# Mutating an antibody Fv against a Pseudomonas FtsK gamma domain-containing protein

The target is an FtsK gamma domain-containing protein from Pseudomonas.

Target (residues unprefixed): MNPESVTHWMPRPADPAKQDPVDPLYREAVAAVVQTQRASVAFLQRFLGIGYNRAARIIEAMERDRIVSGMNRDGARAVLMLEVPHA

Starting Fv (heavy chain H: and light chain L:, each numbered sequentially): VH: EVQLVESGPALVKPTQTLTLTCSFSGFSLSTSGIEISWIRQPPGKALEWLALILVSTDLEYITYSSSLKTRLTISKDTSKSQVVLTMTNMDPVDTATYYCARVIELQNSDVTFVDLWGRGTLVTVSS VL: QPVLTQPPSASGTPGQRVTISCSGSSSNFGDLYISWYQQVPGTAPKLLIYGNNKRPSGVPDRFSGSKSATSASLAISGLQSEDEADYYCAAVENYPRFPVVFGGGTKLTVL

The predicted pose of the binder on its target:
Amino acid sequence: MNPESVTHWMPRPADPAKQDPVDPLYREAVAAVVQTQRASVAFLQRFLGIGYNRAARIIEAMERDRIVSGMNRDGARAVLMLEVPHA
Amino acid sequence: EVQLVESGPALVKPTQTLTLTCSFSGFSLSTSGIEISWIRQPPGKALEWLALILVSTDLEYITYSSSLKTRLTISKDTSKSQVVLTMTNMDPVDTATYYCARVIELQNSDVTFVDLWGRGTLVTVSS
Amino acid sequence: QPVLTQPPSASGTPGQRVTISCSGSSSNFGDLYISWYQQVPGTAPKLLIYGNNKRPSGVPDRFSGSKSATSASLAISGLQSEDEADYYCAAVENYPRFPVVFGGGTKLTVL
């Protein structure tokens, strides 16, 4: 995993003065989601070793950043980014 | 034609190291993250999970049964479509059918399950 | 840690409906997704139910699953002699580490 190759294309907050701090695991989570094409809270919990609420907040941030879609009726999300750009 | 095929010795002696290979075919590694698991079943007894490894990407993700963690090593060779399990210090109580199995996630949801099993290979540990 | 408990045996006569239970001892059971496997003696397990109540292609609709906060059930309606097998429930635990957990199995006898 190469988190630094991911970070140069990550969305920036629209208004830094009003943004909550980005979760320290966010970039690693994005890399994992994009590389596996798995956009589930369960996967992030297992891969990152974190609790449900933290994983849910991370994937909701990905939805805001348009890395994943909103949930459909079955609770599933599409991964909207096909590949992680390399540095 | 999706297949999982276990190979390895049918008989090992106590204290020897068991090496099992799972050869998988018929599914693309570029699809949603696929994991391969090893599961065993002693004769007449219940299924027991051993280890799990992510195989669909270059990411490293491995988990082991906590009770057997010190005896197990799992690895992958995605170029050969193989997963290898090594179990050290075999004992007669480890006599079991060993299965290779695929674990998948339903459509990027939280639903994760074993969807496909190999036929299994019986490993007998002599006395 | 998490334990999935099944009765060791169940029985029924052809044409009847039989249920097999699977209960969890942990408070997180309600968050689990339960799958069910049929194992005919001498063969590998076969998937019957995933996601608590979903049936894969090729599994007859007389097999059904349900789940509550504390237990799951596999129901077999119109019982047939070929349904005589061992049945296992299973789950993949999400946090903090994720083993695949199996129930102890239920031997179903068709009388």
């Amino acid at each position: 995993m190469n988190p630094e190759s991911v970070t140069h294309w990550m969305p920036r907050p629209a208004d830094p003065a009003k943004q909550d701090p980005v979760d320290p695991l966010y970039r690693e989570a994005v890399a994992a989601v994009v590389q596996t094409q798995r956009a589930s809270v369960a996967f992030l919990q297992r891969f990152l070793g974190i609790g449900y609420n933290r994983a849910a907040r991370i994937i909701e941030a990905m939805e805001r950043d348009r890395i994943v879609s909103g949930m459909n009726r079955d609770g599933a999300r599409a991964v909207l980014m096909l590949e992680v750009p390399h540095a | 034609e999706v297949q999982l095929v276990e190979s390895g010795p049918a008989l090992v002696k106590p204290t020897q190291t068991l090496t099992l290979t799972c050869s998988f075919s018929g599914f693309s590694l570029s699809t949603s993250g696929i994991e391969i698991s090893w599961i065993r079943q002693p004769p007449g007894k219940a299924l027991e999970w051993l280890a799990l490894i992510l195989v669909s990407t270059d990411l490293e993700y491995i988990t082991y049964s906590s009770s057997l963690k010190t005896r197990l090593t799992i690895s992958k060779d995605t170029s050969k479509s193989q997963v290898v399990l090594t179990m050290t210090n075999m004992d007669p109580v480890d006599t079991a059918t060993y299965y290779c199995a695929r674990v998948i996630e339903l459509q990027n949801s939280d639903v994760t399950f074993v969807d496909l099993w190999g036929r299994g290979t019986l490993v007998t540990v002599s006395s | 840690q998490p334990v999935l408990t099944q009765p060791p045996s169940a029985s029924g006569t052809p044409g009847q409906r039989v249920t097999i239970s699977c209960s969890g001892s942990s408070s997180n059971f309600g968050d689990l997704y339960i799958s069910w496997y049929q194992q005919v003696p001498g063969t590998a397990p076969k998937l019957l139910i995933y996601g608590n109540n979903k049936r894969p292609s090729g599994v007859p609709d007389r097999f059904s699953g349900s789940k509550s906060a504390t237990s799951a059930s596999l129901a077999i309606s119109g019982l047939q002699s070929e349904d005589e097998a061992d049945y296992y429930c299973a789950a993949v635990e999400n946090y903090p580490r994720f083993p695949v957990v199996f129930g102890g199995g239920t031997k179903l006898t068709v009388l």

Every structure and every change in binding described here comes from computer prediction, not laboratory measurement.

## 1. Variant at H:107, H:110 and L:32

Computationally, the binder carrying H:Gln107 to Leu, H:Asp110 to Pro and L:Leu32 to Tyr binds less well than the parent sequence, here the starting Fv. The variant cannot be placed reliably on the target and is dropped. In the parent, H:Asp110 of CDR-H3 hydrogen-bonds to the backbone of Val41 and Ala42, while the other mutated residues contribute little or no contact. Proline's side chain cannot make those bonds, which makes it the likeliest cause.

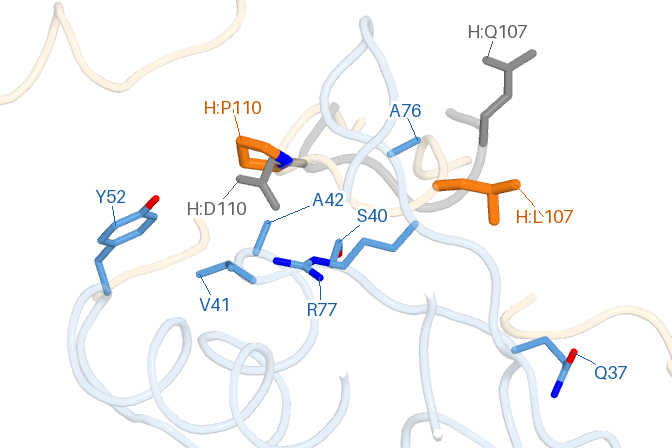
H:Asp110 to Pro and H:Gln107 to Leu, overlaid on the parent's pose near Val41, Ala42 and Ala76, with old side chains gray, new ones orange and target residues blue. The close-ups each come from a single predicted structure, whose polar contacts are dashed; the discussion ignores those that don't recur across predictions.

## 2. Variant at H:108 and L:98

H:Asn108 to Met with L:Phe98 to Tyr is predicted to render the binder less potent than the parent. No dependable pose emerges, and neither mutation is kept. Methionine lacks the amide with which H:Asn108 bonds to the backbone of Gln37 and Arg77. Tyrosine adds a hydroxyl to a CDR-L3 ring lying against Gln45 and Arg46. Either change could be responsible.

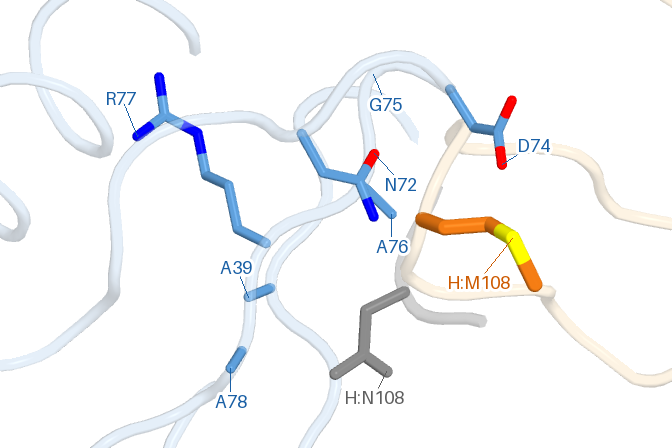
H:Asn108 to Met, overlaid on the parent's pose near Gly75, Ala76 and Arg77.

## 3. Variant at H:56 and L:94

If the binder is mutated by H:Ser56 to Asn and L:Asn94 to Val, it is expected to bind more strongly. This variant becomes the parent sequence. H:56, in CDR-H2, makes no lasting contact in either form, and neighboring H:Thr57 loses its contact with Thr36. L:Val94 rests against Ala42 and Gln45 as the asparagine did. A nonpolar group may be cheaper to bury beside the methyl of Ala42, although the paired mutations cannot be judged separately.

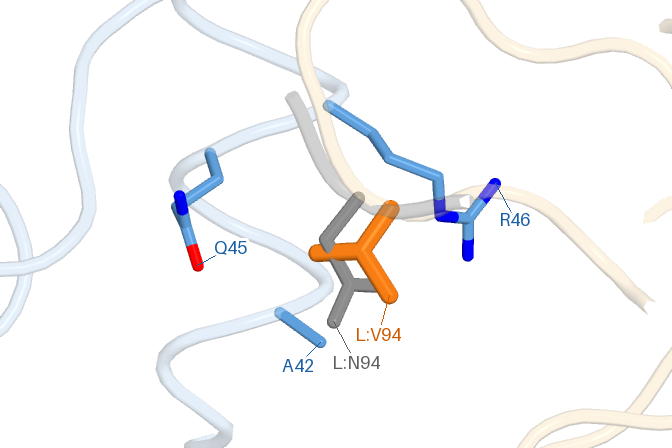
L:Asn94 to Val beside Ala42, Gln45 and Arg46.

## 4. Variant at H:107, H:109 and H:112

In the model, the binder carrying H:Gln107 to Asn, H:Ser109 to Thr and H:Thr112 to Asp binds comparably to the parent, which is retained. H:107 stays peripheral, H:Thr109 settles against Ala76, and H:Asn108 gains contact with Arg38 and Ala39. Where H:Thr112 only grazed Arg46, aspartate forms salt bridges with Arg38 and Arg46. The charges are complementary, yet the new contacts bring no net predicted gain.

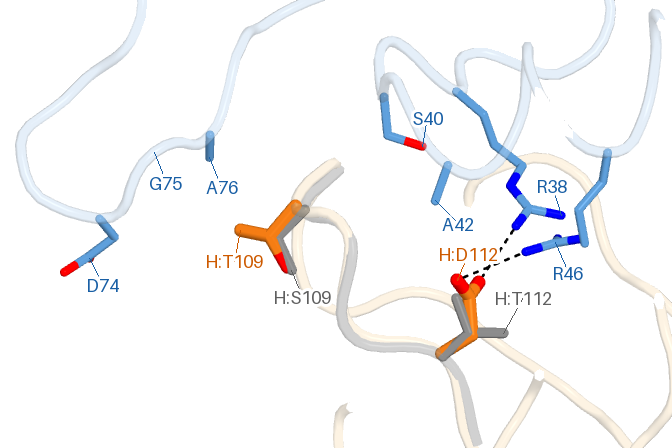
H:Ser109 to Thr and H:Thr112 to Asp with Arg38, Arg46 and Ala76.

## 5. Variant at H:60 and L:94

H:Glu60 to Asp with L:Val94 to Asn is predicted to make the binder less potent, so the parent stands. H:60 only brushes Phe47 in either form. The restored L:Asn94 keeps the contacts with Ala42 and Gln45 and adds hydrogen bonds to Arg46. Such bonds may fail to repay the cost of stripping water from an amide. This reading agrees with variant 3, though again a second mutation is present.

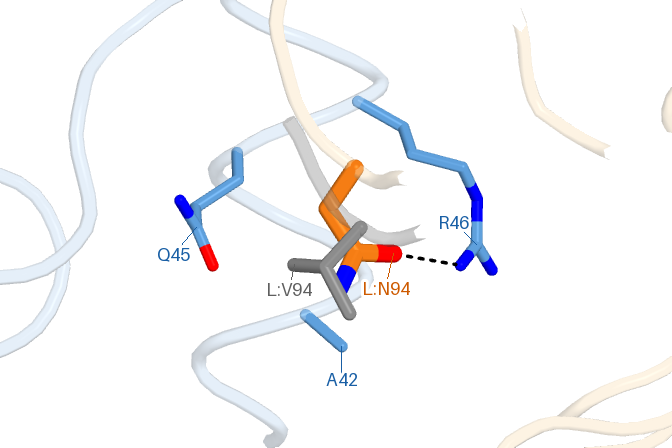
L:Val94 to Asn beside Ala42, Gln45 and Arg46.

## 6. Variant at L:94

If the binder is mutated by L:Val94 to Ala, it is expected to bind about as strongly as the parent. Alanine still meets Ala42 and Gln45, and its backbone hydrogen-bonds to that of Arg46. Valine is retained, but its branching appears dispensable, and a small nonpolar residue seems sufficient here.

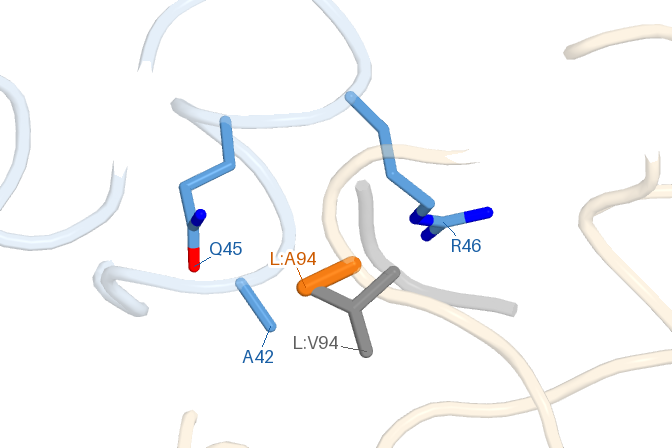
L:Val94 to Ala beside Ala42, Gln45 and Arg46.

## 7. Variant at H:105, H:110 and L:98

Computationally, the binder carrying H:Glu105 to Met, H:Asp110 to Asn and L:Phe98 to Thr binds far less well than the parent. It has no reliable pose and is discarded. Methionine cannot reproduce the salt bridge from H:Glu105 to Arg38 and is a poor hydrogen-bonding partner for Ser40. Asparagine removes the charge facing the Val41 and Ala42 backbone. Since L:Phe98 has no stable contact in this parent, the lost carboxylates are the more plausible explanation.

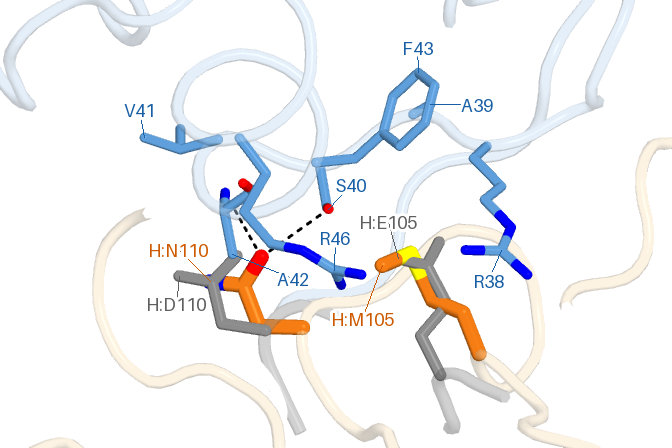
H:Glu105 to Met and H:Asp110 to Asn near Arg38, Ser40, Val41 and Ala42.

## 8. Variant at H:109, H:110 and H:112

Together, H:Ser109 to Arg, H:Asp110 to Ser and H:Thr112 to Asp are predicted to render the binder more potent, and all pass into the parent sequence. H:Ser109 scarcely reached Ser40, whereas arginine extends to Asp74 and Ala76 and bonds to the Asp74 backbone. H:Ser110 keeps the backbone bond to Ala42 but not to Val41. H:Asp112 again pairs with Arg38 and Arg46, and H:Asn108 gains contact with Arg38. Because the same salt bridges accompanied no gain in variant 4, they cannot simply be given the credit.

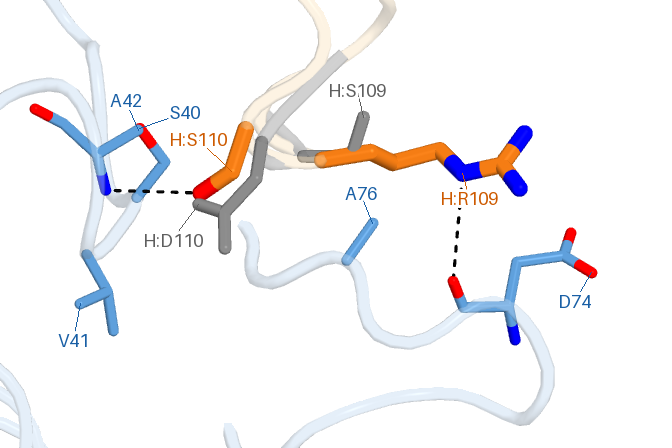
H:Asp110 to Ser and H:Ser109 to Arg with Val41, Ala42, Asp74 and Ala76.

## 9. Variant at H:108, H:109 and L:95

If the binder is mutated by H:Asn108 to Asp, H:Arg109 to Thr and L:Tyr95 to Leu, it is expected to bind much more weakly. The model finds no convincing pose, and the parent stands. Aspartate cannot donate a hydrogen bond, as H:Asn108 may do to the Arg77 backbone, and threonine lacks arginine's reach toward Asp74. Leucine replaces a flat ring lying over the Gly49, Ile50 and Gly51 loop, where glycines leave the backbone exposed. Any of these losses could matter.

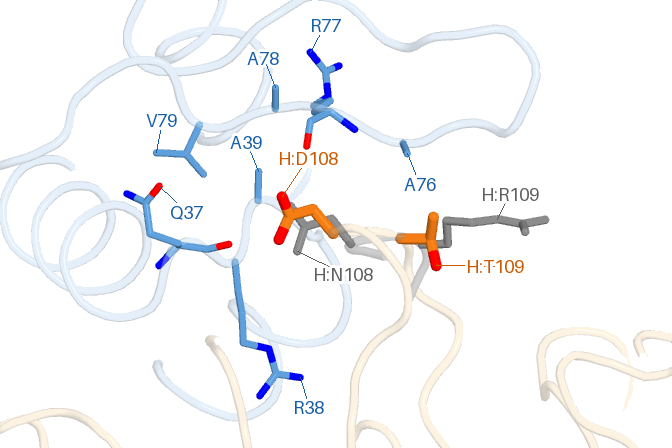
H:Asn108 to Asp and H:Arg109 to Thr near Arg38, Ala76 and Arg77.

## 10. Variant at H:59, H:61 and H:105

In the model, the binder carrying H:Leu59 to Glu, H:Tyr61 to Val and H:Glu105 to Asp binds far less well than the parent. It lacks a trustworthy pose and is set aside. Glutamate puts a charge where H:Leu59 meets the largely nonpolar helical surface of Ala32, Gln35 and Phe47. Valine removes the ring covering Arg46 and Phe47. Aspartate keeps the charge at H:105 but may be too short to engage Arg38 and Ser40. Their separate effects are unresolved.

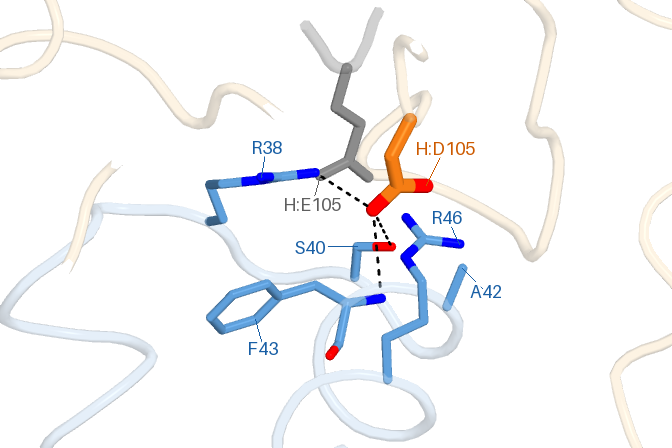
H:Glu105 to Asp near Arg38, Ser40 and Arg46.

## 11. Variant at H:60

H:Glu60 to Arg is predicted to leave the binder about as potent as the parent, and is not adopted. Both residues merely skim Phe47. Tolerance of a charge reversal suggests that this side chain faces solvent, and makes L:94 the likelier cause in variant 5.

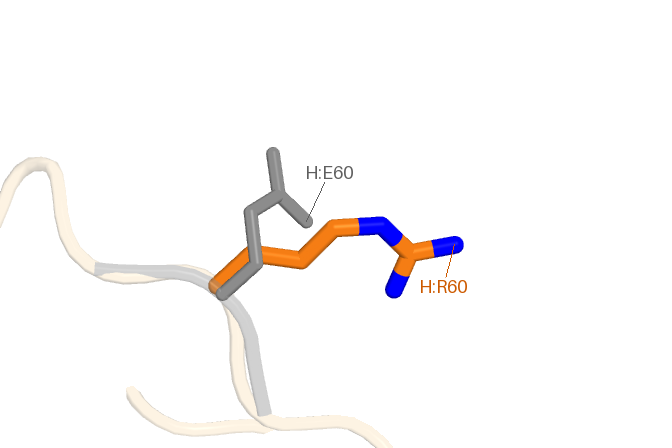
H:Glu60 to Arg, with no target residue close enough to draw.

## 12. Variant at H:104

If the binder is mutated by H:Ile104 to Val, it is expected to bind just as strongly. Neither residue holds a contact with the target, and removing one carbon probably disturbs CDR-H3 little. The parent keeps isoleucine.

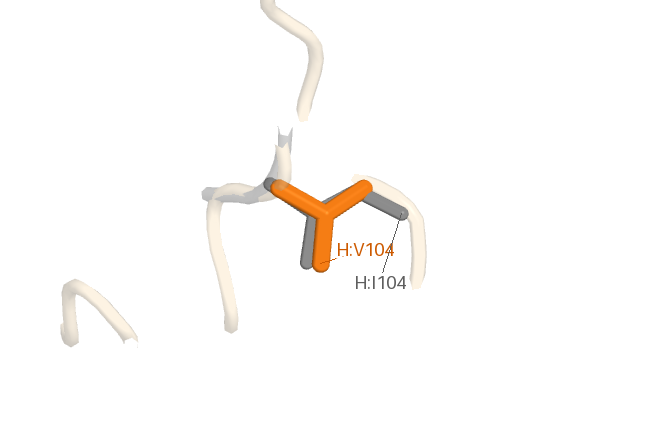
H:Ile104 to Val, with no target residue near enough to show.

## 13. Variant at H:58

Computationally, the binder carrying H:Asp58 to Asn binds comparably to the parent, which is unchanged. Aspartate makes no persistent contact and asparagine only grazes Gln35, so the charge at this CDR-H2 position seems unimportant here.

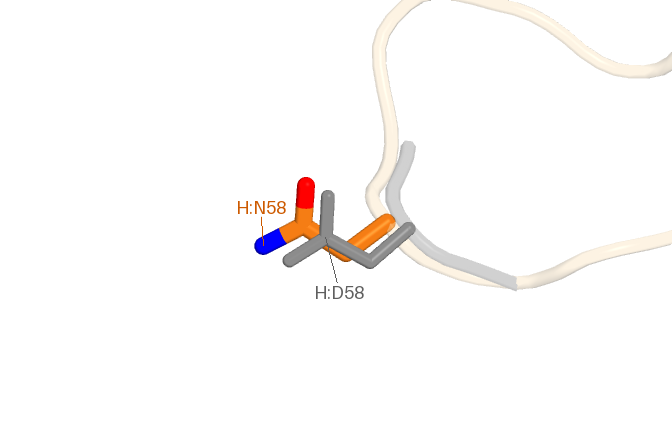
H:Asp58 to Asn, with no target residue within drawing range.

## 14. Variant at H:58, H:110 and L:99

H:Asp58 to Asn, H:Ser110 to Asp and L:Pro99 to Ala are predicted to render the binder more potent, and this variant becomes the parent sequence. H:58 and L:99 have no stable contact before or after, while H:Leu54 gains one with Thr36. The restored H:Asp110 bonds to the backbone of Val41 as well as Ala42 and lies against both. These residues begin a helix, where free backbone NH groups suit a carboxylate. As H:Asn58 alone was neutral, H:Asp110 is the most plausible contributor, though L:Ala99 could act through loop shape.

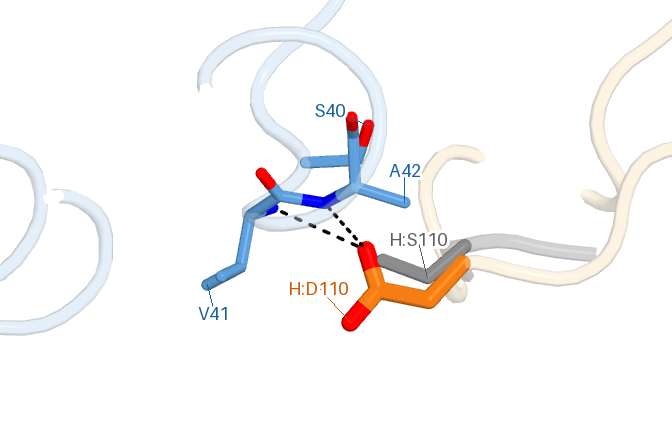
H:Ser110 to Asp beside Ser40, Val41 and Ala42.

## 15. Variant at H:59, H:109 and L:98

If the binder is mutated by H:Leu59 to Phe, H:Arg109 to Trp and L:Phe98 to Tyr, it is expected to bind much more weakly. None is kept. H:Phe59 extends leucine's contacts to Thr36 and Phe43, L:Tyr98 adds a hydrogen bond to Arg46, and H:Thr57 bonds to the Gln35 backbone. However, H:Trp109 only brushes Asp74, where arginine lay against Asp74 and Ala76, and H:Asn108 loses Arg38, Ala39 and Arg77. The added bulk may displace the CDR-H3 tip at a cost that the new contacts do not offset.

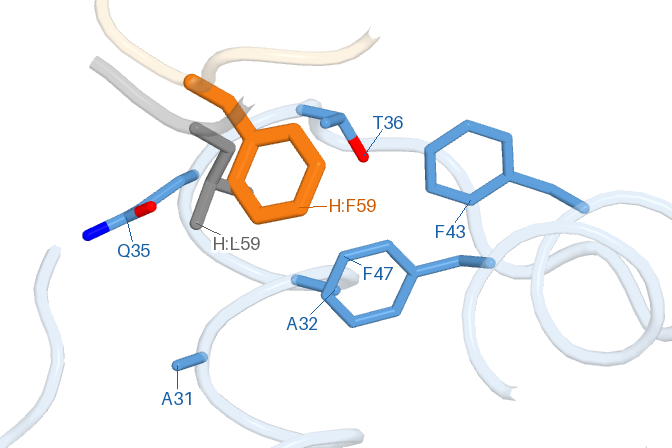
H:Leu59 to Phe among Ala32, Gln35, Thr36, Phe43 and Phe47.

## 16. Variant at H:55

In the model, the binder carrying H:Val55 to Leu binds better than the parent and replaces it. Neither side chain has a lasting target contact. Nearby, however, H:Asn56 now hydrogen-bonds to the Gln35 backbone, and H:Asn58 also bonds to Gln35. The effect of this single mutation is therefore probably indirect: leucine may adjust CDR-H2 so that the previously introduced asparagines reach the target.

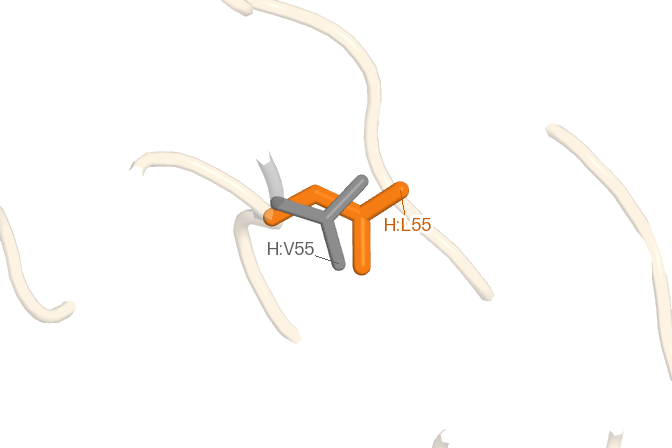
H:Val55 to Leu, with no target residue close enough to appear.

## 17. Variant at H:106, H:107 and H:109

H:Leu106 to Glu, H:Gln107 to Asn and H:Arg109 to Thr are predicted to leave the binder about equally potent, so the parent is retained. H:106 stays clear of the target, and H:107 only skims Ala76. H:Arg109 has no stable contact in this parent, and threonine just grazes Ala76. This stretch of CDR-H3 now appears tolerant, which also casts doubt on H:Thr109 as the cause in variant 9.

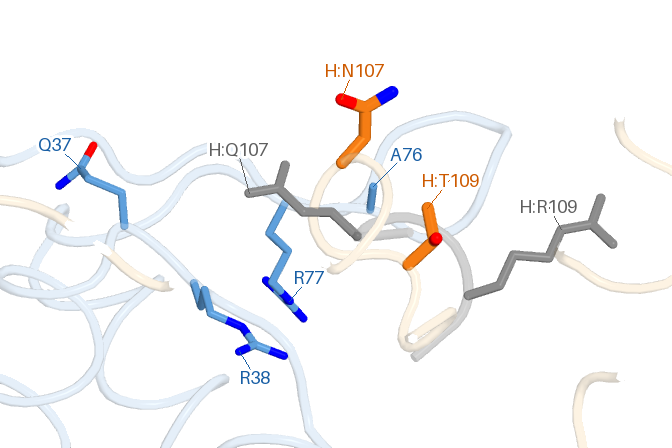
H:Gln107 to Asn and H:Arg109 to Thr near Ala76 and Arg77.

## 18. Variant at H:108, H:112 and L:96

If the binder is mutated by H:Asn108 to Trp, H:Asp112 to Glu and L:Pro96 to Trp, it is expected to bind far more weakly. No credible pose is found, and the parent stands. H:Asn108 lies lightly against Gly75 and Ala76, and L:Pro96 against Arg46, so tryptophans may crowd these margins. Losing proline may also reshape CDR-L3, and the longer glutamate may misalign the H:112 salt bridges to Arg38 and Arg46. No single cause can be assigned.

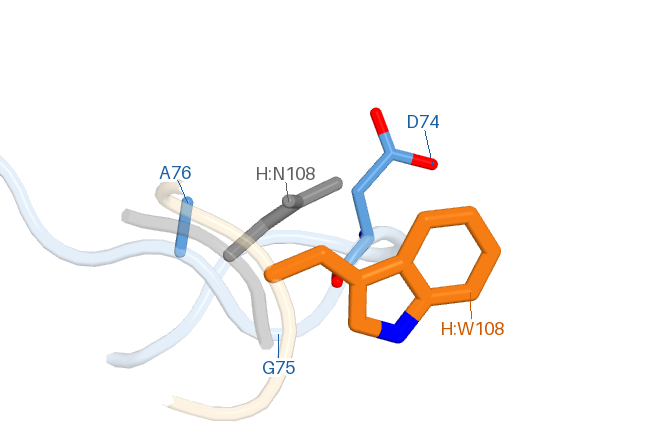
H:Asn108 to Trp near Asp74, Gly75 and Ala76.

## The final design

Variant 16 is the best overall, with a confidently modelled interface and much stronger predicted binding than the starting Fv. It carries H:Leu55, H:Asn56, H:Asn58, H:Arg109, H:Asp112, L:Val94 and L:Ala99, with H:110 returned to aspartate.

Final sequence: VH: EVQLVESGPALVKPTQTLTLTCSFSGFSLSTSGIEISWIRQPPGKALEWLALILLNTNLEYITYSSSLKTRLTISKDTSKSQVVLTMTNMDPVDTATYYCARVIELQNRDVDFVDLWGRGTLVTVSS VL: QPVLTQPPSASGTPGQRVTISCSGSSSNFGDLYISWYQQVPGTAPKLLIYGNNKRPSGVPDRFSGSKSATSASLAISGLQSEDEADYYCAAVEVYPRFAVVFGGGTKLTVL

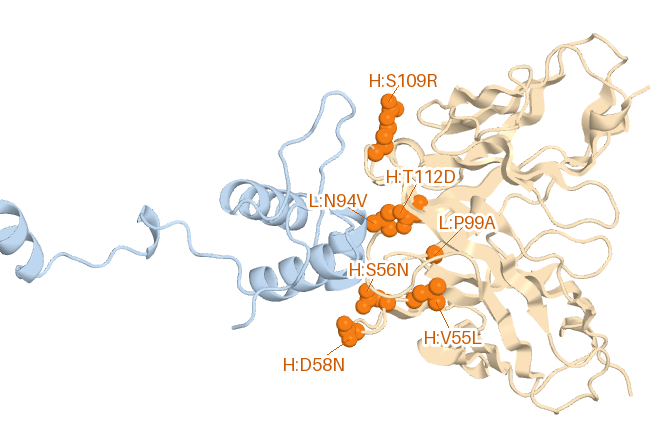
The whole final complex, with the target pale blue, the binder pale orange and side chains that differ from the start as orange spheres.

## What the target wants from a binder

The predictions favor acidic side chains facing Arg38 and Arg46. H:Glu35 and H:Asp112 pair with both, while H:Glu105 bridges Arg38 and Ser40. The helix start at Val41 and Ala42 appears to prefer aspartate at H:110, although serine is tolerated.

Around these charges, the models favor a moderately sized aliphatic residue at H:59 against Ala32 and Phe47, and valine or alanine at L:94 against Ala42. Aromatic rings cover Arg46 and Phe47 (H:Tyr61), Arg46 (L:Phe98) and the Gly49 to Gly51 loop (L:Tyr95). Gln35 takes hydrogen bonds from asparagines at H:56 and H:58, apparently positioned by H:Leu55.

The predictions argue against removing or resizing the central carboxylates, replacing H:Asn108 or L:Phe98, putting charge or bulk at H:59, and placing tryptophan at the loop tips. These cautions come from combined mutations, so each is provisional. H:60, H:104, H:106 and H:107 tolerate some change, and additional contacts alone do not reliably improve predicted binding.